# A minibinder interface with an XRE family transcriptional regulator

This site on an XRE family transcriptional regulator from Mycobacteriales posed a problem of mixed chemistry. A few nonpolar side chains lay among serines, charged residues and exposed loop backbone, so a binder had to cover the former while compensating polar groups for the water they lost.

Target sequence: MRLISKQAFRDYMKHRGMTNEELAREAKCSPSSIAFLRSRGKSARNTVGPDTARRIEEALNAPPGSLFSAQVLVASPSVNRGAA

Starting binder, 93 residues: SIEDLVQQLIYIIEFGDEILDELLEDEREGEAVVDSVVAEVKQRIARKIRRELRGNPRLQREAERRIREKLRRFEEKAERVKERLREIARRNQ

Predicted complex (target, then binder):
């Protein structure tokens, strides 16, 4: 899943008052993953796994699919056990 | 070419260096974030070397050698950043 906007992501984190470490703890990912997602650097990758993207949106109280999008239709996790 | 790869690896290290500076802007960040960033930089470097020089272990070792000094300097900066974050945490007490 790819981050739609780094600026929106930073704005959500500021509004929620969350540090990289706090968000990472709630989303059960590494703090560096959050730091790379919000970074202003030019070569930052904007992608995470589907579960991580969902957990980040939940932790920030953001609507599902509002911060991350798939490049291609994500395999339907409810259709087959291999996808979810 | 190995020269292009080495330049891309240096870019990854420089990106990590920028993140270290950004961590100091947020006075509430803890030291654990620094260690996480260092680990991620090293993992990205290792993954990129293995992908781009697949089947070429001699060139993989050469790429690692060429960035070793810059990576060491990055790690030294990370230690200084942790010291500064510790000082900031003490001030917030």
């Amino acid at each position: 899943m790819r981050l739609i906007s780094k600026q929106a992501f930073r704005d959500y984190m500021k509004h929620r008052g969350m540090t990289n470490e706090e968000l990472a703890r709630e989303a059960k990912c590494s703090p560096s993953s959050i730091a790379f997602l919000r970074s202003r650097g030019k070569s930052a990758r904007n992608t995470v796994g589907p579960d991580t993207a969902r957990r980040i949106e939940e932790a920030l109280n953001a609507p599902p699919g509002s911060l991350f999008s798939a490049q291609v239709l994500v395999a339907s996790p409810s259709v087959n056990r291999g996808a979810a | 070419s190995i020269e292009d790869l080495v330049q891309q690896l240096i870019y990854i290290i420089e990106f990590g260096d920028e993140i270290l500076d950004e961590l100091l802007e947020d006075e509430r960040e803890g030291e654990a974030v620094v260690d996480s960033v260092v680990a991620e930089v090293k993992q990205r470097i290792a993954r990129k070397i293995r992908r781009e020089l697949r089947g070429n272990p001699r060139l993989q070792r050469e790429a690692e050698r060429r960035i070793r000094e810059k990576l060491r300097r990055f790690e030294e900066k990370a230690e200084r950043v942790k010291e500064r974050l510790r000082e900031i945490a003490r001030r917030n007490q």

Structures and binding changes alike were computed rather than measured, each outcome reflecting how a predictive model rated the variant's interface. Every step mutated the template, the best design so far, and was compared with it. Residues belong to the binder unless assigned to the target.

## The helical face and connecting loop

The first step, Ile19→Tyr, changed a helix 1 residue that rested against target Ala35, Phe36 and Ser39. It was predicted to impair binding. No reliable bound arrangement emerged, so the idea that tyrosine was too bulky for this patch remained an inference.

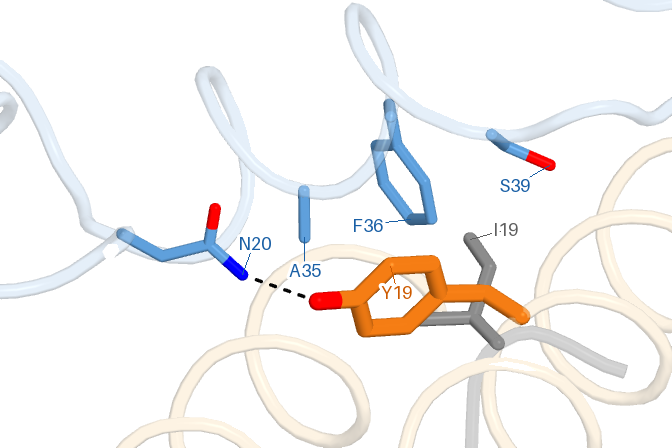
Ile19→Tyr, with the old side chain gray, the new one orange, and target Asn20, Ala35, Phe36 and Ser39 blue. The close-ups each come from a single predicted structure, whose polar contacts are dashed; the text goes by what most predictions agree on, which may be fewer bonds.

Ser36→Ala and Glu40→Phe came together in helix 2. Ser36 had touched target Pro31 and hydrogen-bonded to target Ser32, while Glu40 lay against target Ser32 and Phe36. The predicted effect was negative. The binder could not be placed with confidence; either the lost hydroxyl or the added ring might have been responsible.

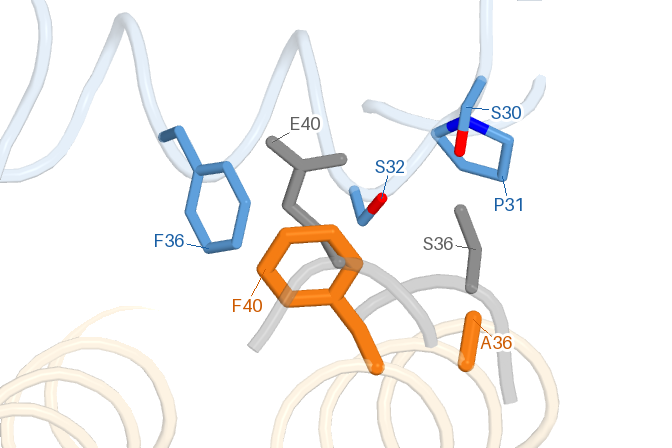
Ser36→Ala and Glu40→Phe beside target Ser30, Pro31, Ser32 and Phe36.

The next step combined Phe15→Ile with Arg28→Leu. Phe15, in helix 1, had contacted target Phe36, Ser39, Gly41 and Ala44. Arg28, in the connecting loop, had bonded to the target's Gly17 backbone, touched its Thr19 and formed a salt bridge with its Glu22. The pair was predicted to be neutral, but the modelled complex was too uncertain to show why.

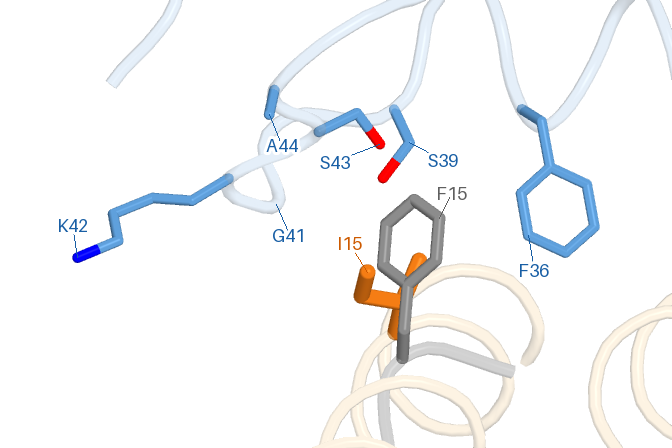
Phe15→Ile among target Phe36, Ser39 and Gly41 through Ala44.

Ala32→Leu enlarged a helix 2 residue that only grazed target Glu21. Affinity was expected to stay about the same. Leucine settled against that glutamate and Phe15 gained contact with target Ser43, but nonpolar contact with polar partners probably offered little.

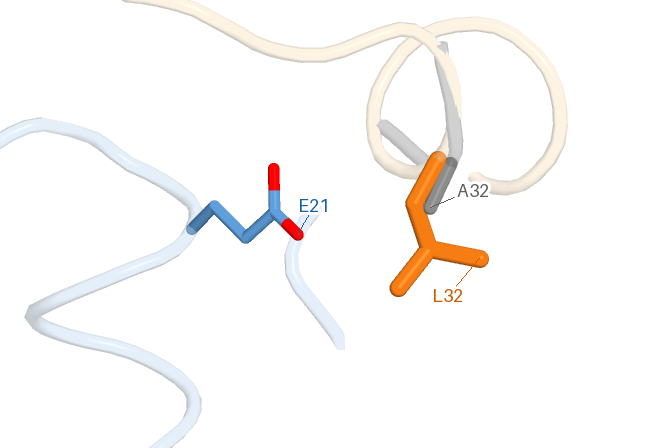
Ala32→Leu next to target Glu21.

Glu22→Tyr was paired with Val37→Thr. Glu22, in helix 1, had hydrogen-bonded to target Ser39 and the backbone of target Arg40, also pairing with that arginine's charge; Val37, in helix 2, touched target Ser32. The combination was predicted to be deleterious. It gave no dependable complex, and lost charge could not be separated from added polarity as the cause.

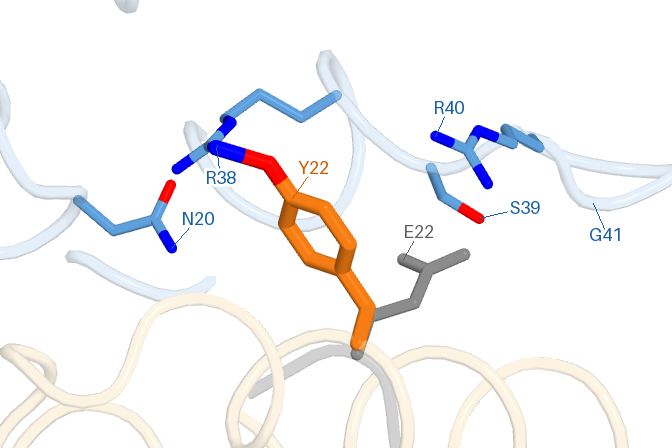
Glu22→Tyr near target Asn20, Arg38, Ser39 and Arg40.

Glu29→Asp and Ser36→Thr altered the loop residue that touched target Thr19 and hydrogen-bonded to target Asn20, along with the serine bonded to target Ser32. This step was expected to reduce affinity. The binder's placement became uncertain. Threonine's methyl group may have crowded a close contact, although neither mutation was isolated here.

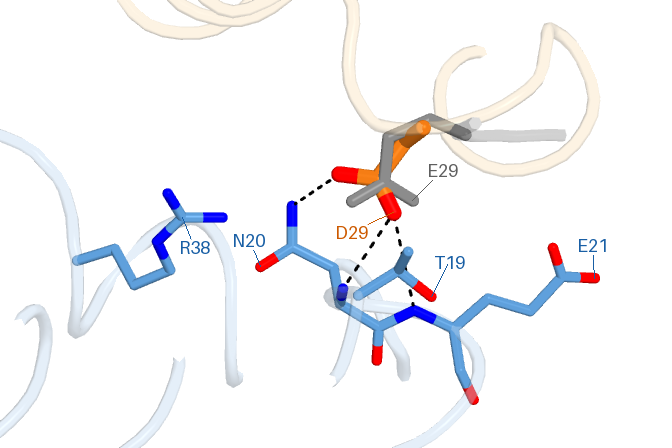
Glu29→Asp with target Thr19, Asn20, Glu21 and Arg38.

Val33→Ala trimmed a helix 2 side chain lying against target Glu21 and Pro31. It was predicted to be harmless. The proline contact disappeared, but the backbones of Ala32 and Ala33 hydrogen-bonded to target Glu21, perhaps in compensation. The starting design remained the template.

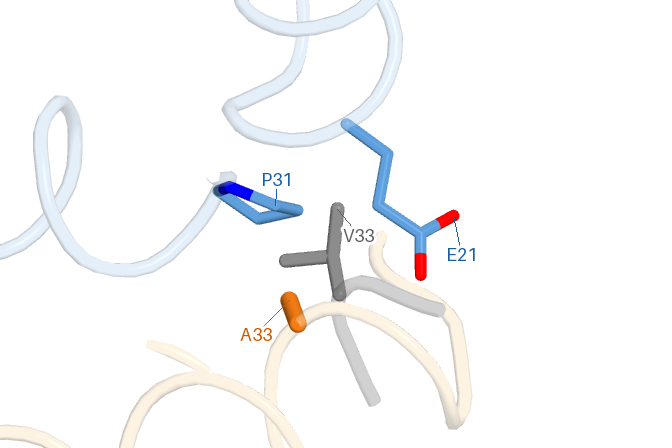
Val33→Ala beside target Glu21 and Pro31.

## The target's Ser39–Arg45 loop and Thr19–Glu21 segment

Phe15→Asp replaced the ring that lay against target Phe36, Ser39, Gly41 and Ala44. The mutation was predicted to improve binding greatly and entered the template. Aspartate hydrogen-bonded to target Ser39, Ser43 and the Ala44 backbone, while Tyr11 and Ile12 gained contact with target Lys42 and Ser43, respectively. Binder Glu22 traded its hydrogen bonds to target Ser39 and Arg40 for a salt bridge with target Arg10, and Glu25 lost its bridge to target Arg40. The target loop's hydroxyls and backbone amides probably suited a compact hydrogen-bond acceptor better than a nonpolar cover.

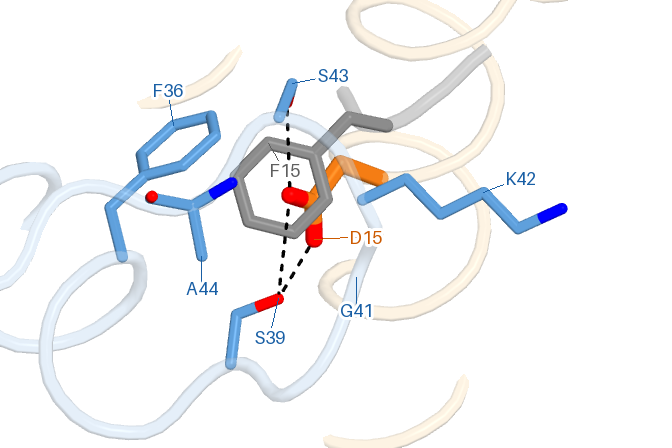
Phe15→Asp among target Phe36, Ser39, Gly41, Ser43 and Ala44.

Glu29→Asp was then made alone, shortening the side chain that contacted target Thr19 and Asn20 near the like charge of target Glu21. The predicted effect was neutral, and the template was kept. Aspartate added hydrogen bonds to target Thr19 and the target's Glu21 backbone, but Arg28 lost its salt bridge with target Glu22. These changes may have cancelled. The result cast suspicion on Ser36→Thr in the earlier pair, albeit on a different template.

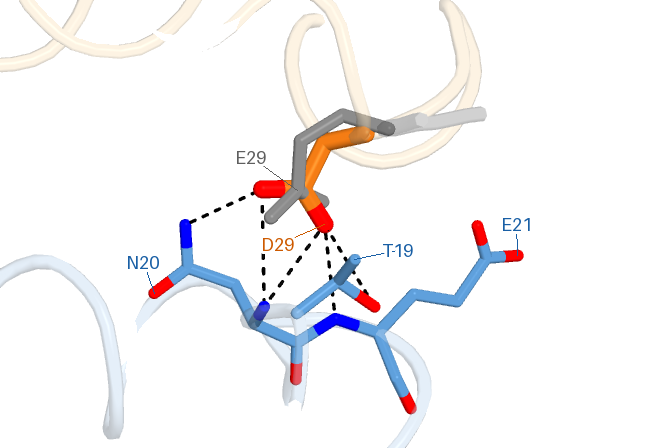
Glu29→Asp alongside target Thr19, Asn20 and Glu21.

Gly30→Ser and Ala32→Tyr changed the junction of the loop and helix 2, where the glycine backbone had bonded to target Glu21 and the alanine scarcely reached it. Together they were expected to enhance affinity, and both were carried forward. Serine hydrogen-bonded to target Glu21, and tyrosine lay against target Glu21 and Pro31. Asp15 gained a bond to the target's Ser43 backbone, and Glu29 no longer sat close to the charge of target Glu21. Added packing and reduced repulsion could both have contributed.

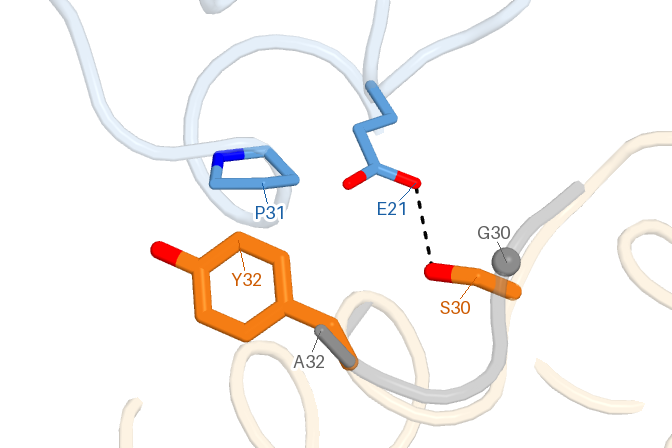
Gly30→Ser and Ala32→Tyr with target Glu21 and Pro31.

Glu52→Ala removed a charge farther along helix 2, at a position without lasting target contact. Predicted binding was essentially unchanged. Alanine made no steady contact either, consistent with a position outside the interface, and was not retained.

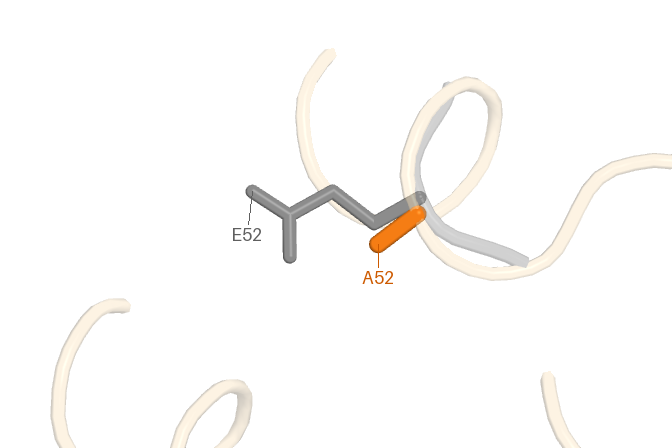
Glu52→Ala, with no target residue near enough to be drawn.

Arg44→Met replaced a helix 2 residue that leaned on target Phe36 near the positive charge of target Arg45. It was predicted to be neutral and was not adopted. Methionine kept the ring contact, and Glu40 formed a salt bridge with target Arg45. Either long side chain apparently sufficed for packing, with charge mattering little.

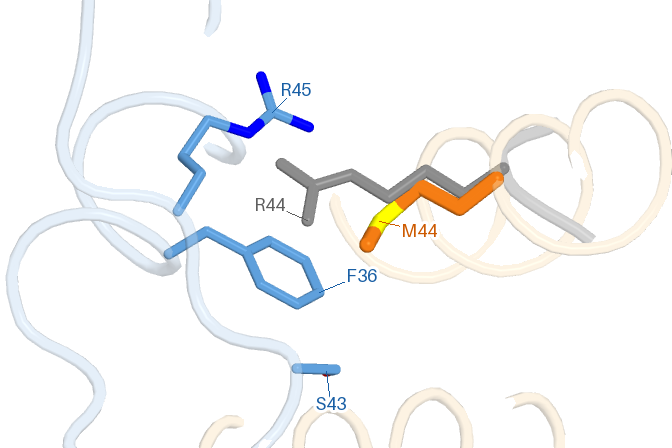
Arg44→Met near target Phe36, Ser43 and Arg45.

## The binder's loop and helix 1

Glu27→Gly was combined with Glu29→Asp in the loop. Glu27 had no persistent target contact, whereas Glu29 touched target Thr19 and bonded to target Asn20. The predicted effect was positive, and the pair joined the template. Asp29 hydrogen-bonded to the target's Thr19 and Asn20 side chains and its Asn20 and Glu21 backbone, despite that glutamate's nearby charge. Binder Ser30 gained a backbone bond to target Glu21, while Tyr32 lost contact with that residue and Arg28 lost its salt bridge. Because Asp29 alone had appeared neutral, any benefit from it may have depended on glycine's flexibility or on the recently acquired Ser30 and Tyr32.

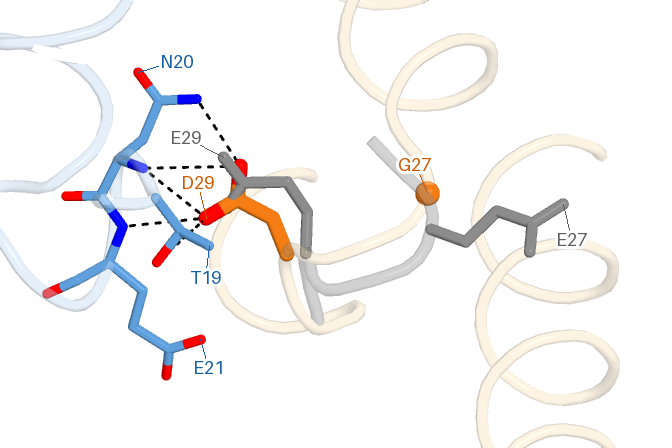
Glu27→Gly and Glu29→Asp with target Thr19, Asn20 and Glu21.

Leu23→Ala shortened a helix 1 residue that only brushed target Asn20. It was predicted to be strongly deleterious. Alanine had no steady target contact, and although Tyr32 regained contact with target Glu21, Asp29 lost its bond to target Thr19 and binder Ser30 its backbone bond to target Glu21. Leucine probably supported the loop's binding shape.

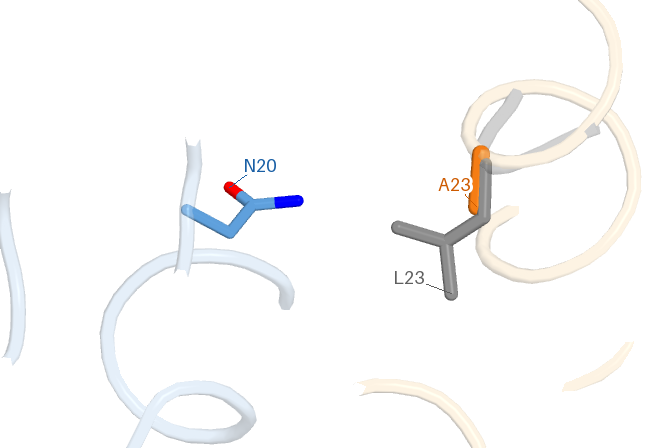
Leu23→Ala near target Asn20.

Glu18→Met changed a helix 1 residue in marginal contact with target Gly41. No appreciable change in affinity was expected, and the template stood. Methionine's contact was just as slight, suggesting that neither side chain contributed much.

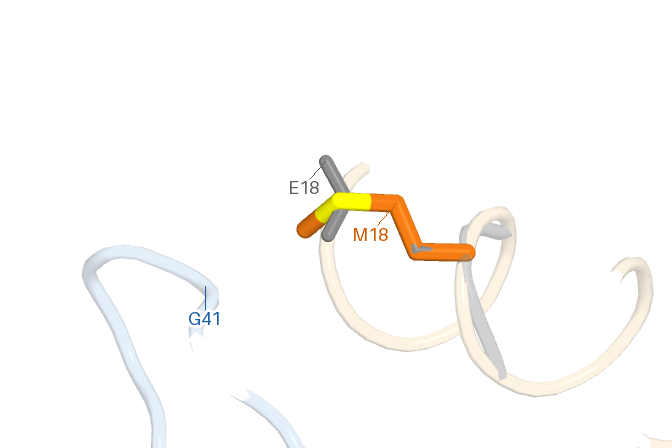
Glu18→Met beside target Gly41.

Tyr11→Trp accompanied Arg28→Pro. Tyr11, in helix 1, had rested on target Lys42 and Ser43, while Arg28 bonded to the target's Gly17 backbone and touched its Thr19. The pair was predicted to impair binding severely. Tryptophan kept only the lysine contact, and proline lost the backbone bond and hardly reached target Thr19. Tyr32 left target Pro31, though Asp26 gained a salt bridge with target Arg38. Proline may have distorted the loop, but tryptophan's share was unresolved.

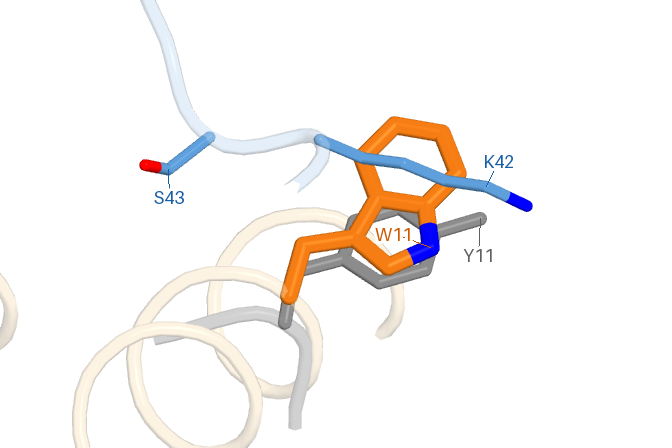
Tyr11→Trp next to target Lys42 and Ser43.

## The target's Gly17–Glu21 and Ser30–Ser32 surfaces

Asp29→His and Ser36→Gln replaced the aspartate bonded along target Thr19 to Glu21 and the serine bonded to target Ser32. A large loss of affinity was expected. Histidine still touched target Thr19 and Asn20 but bonded only to the latter's backbone, and glutamine merely skimmed target Ser30 to Ser32. Binder Ser30 lost its backbone bond, while Arg28 recovered its salt bridge. Both larger side chains seemed ill suited to short-range hydrogen bonding, although their costs could not be separated.

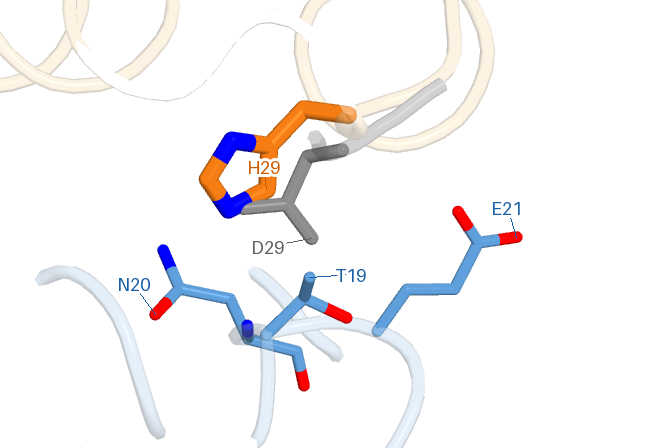
Asp29→His alongside target Thr19, Asn20 and Glu21.

Arg28→Glu reversed the charge of the residue contacting target Gly17 and Thr19. This was predicted to be harmful. Glutamate made only glancing contact with target Thr19, and Asp26 again paired with target Arg38. The likely cost was the bond to the target's Gly17 backbone, since a carboxylate cannot donate a hydrogen bond to a carbonyl.

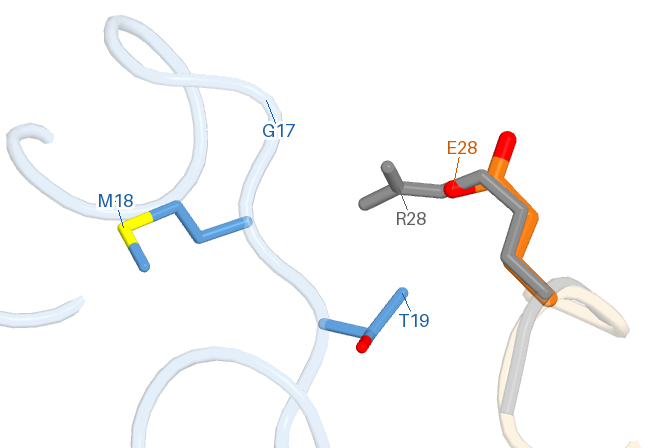
Arg28→Glu near target Gly17, Met18 and Thr19.

Val33→Asn and Ser36→Asn introduced amides where valine had touched target Glu21 and Pro31 and serine had bonded to target Ser32. The predicted effect was strongly negative. No trustworthy complex was obtained. Added polarity beside the proline or crowding at position 36 could have accounted for the result.

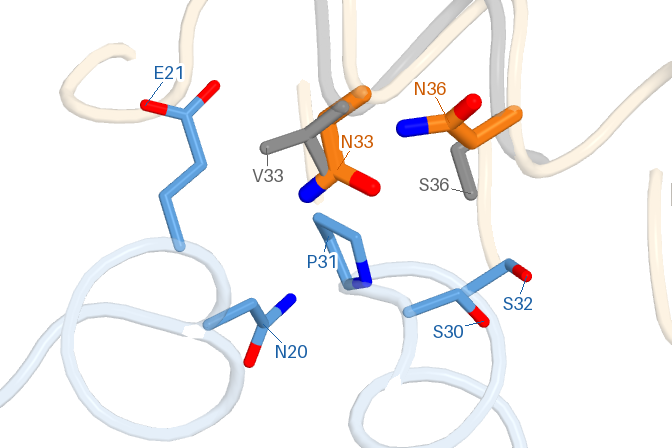
Val33→Asn and Ser36→Asn with target Glu21, Ser30, Pro31 and Ser32.

## The whole interface

The best design carried Phe15→Asp, Glu27→Gly, Glu29→Asp, Gly30→Ser and Ala32→Tyr, and was predicted to bind far better than the starting design.

Final sequence: SIEDLVQQLIYIIEDGDEILDELLEDGRDSEYVVDSVVAEVKQRIARKIRRELRGNPRLQREAERRIREKLRRFEEKAERVKERLREIARRNQ

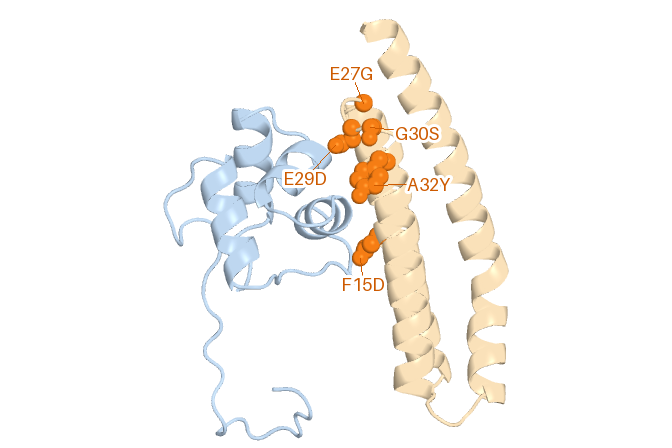
The final complex, with the target pale blue, the binder pale orange and the side chains that differ from the start as orange spheres.

The predictions most clearly favored aspartate at binder position 15, accepting hydrogen bonds from the target's Lys42–Ala44 loop. Along target Gly17 to Glu21, they favored a donor such as Arg28 and a loop combining Gly27 with short, polar Asp29 and Ser30, apparently braced by Leu23. Tyr32 and Val33 covered target Pro31, although the benefits at positions 27, 29, 30 and 32 appeared only in paired mutations. Between these polar regions, the preferred design kept aliphatic Ile19 against target Ala35 and Phe36, and small Ser36 bonded to target Ser32, with acidic Glu22 reaching target Arg10.

The predictions argued against tyrosine at position 19, alanine at 23 and an acid at 28. Every replacement of Ser36 also fared worse, though always alongside another mutation. Overall, they favored short polar side chains matched to the target's backbone and hydroxyls, arranged around a modest nonpolar contact.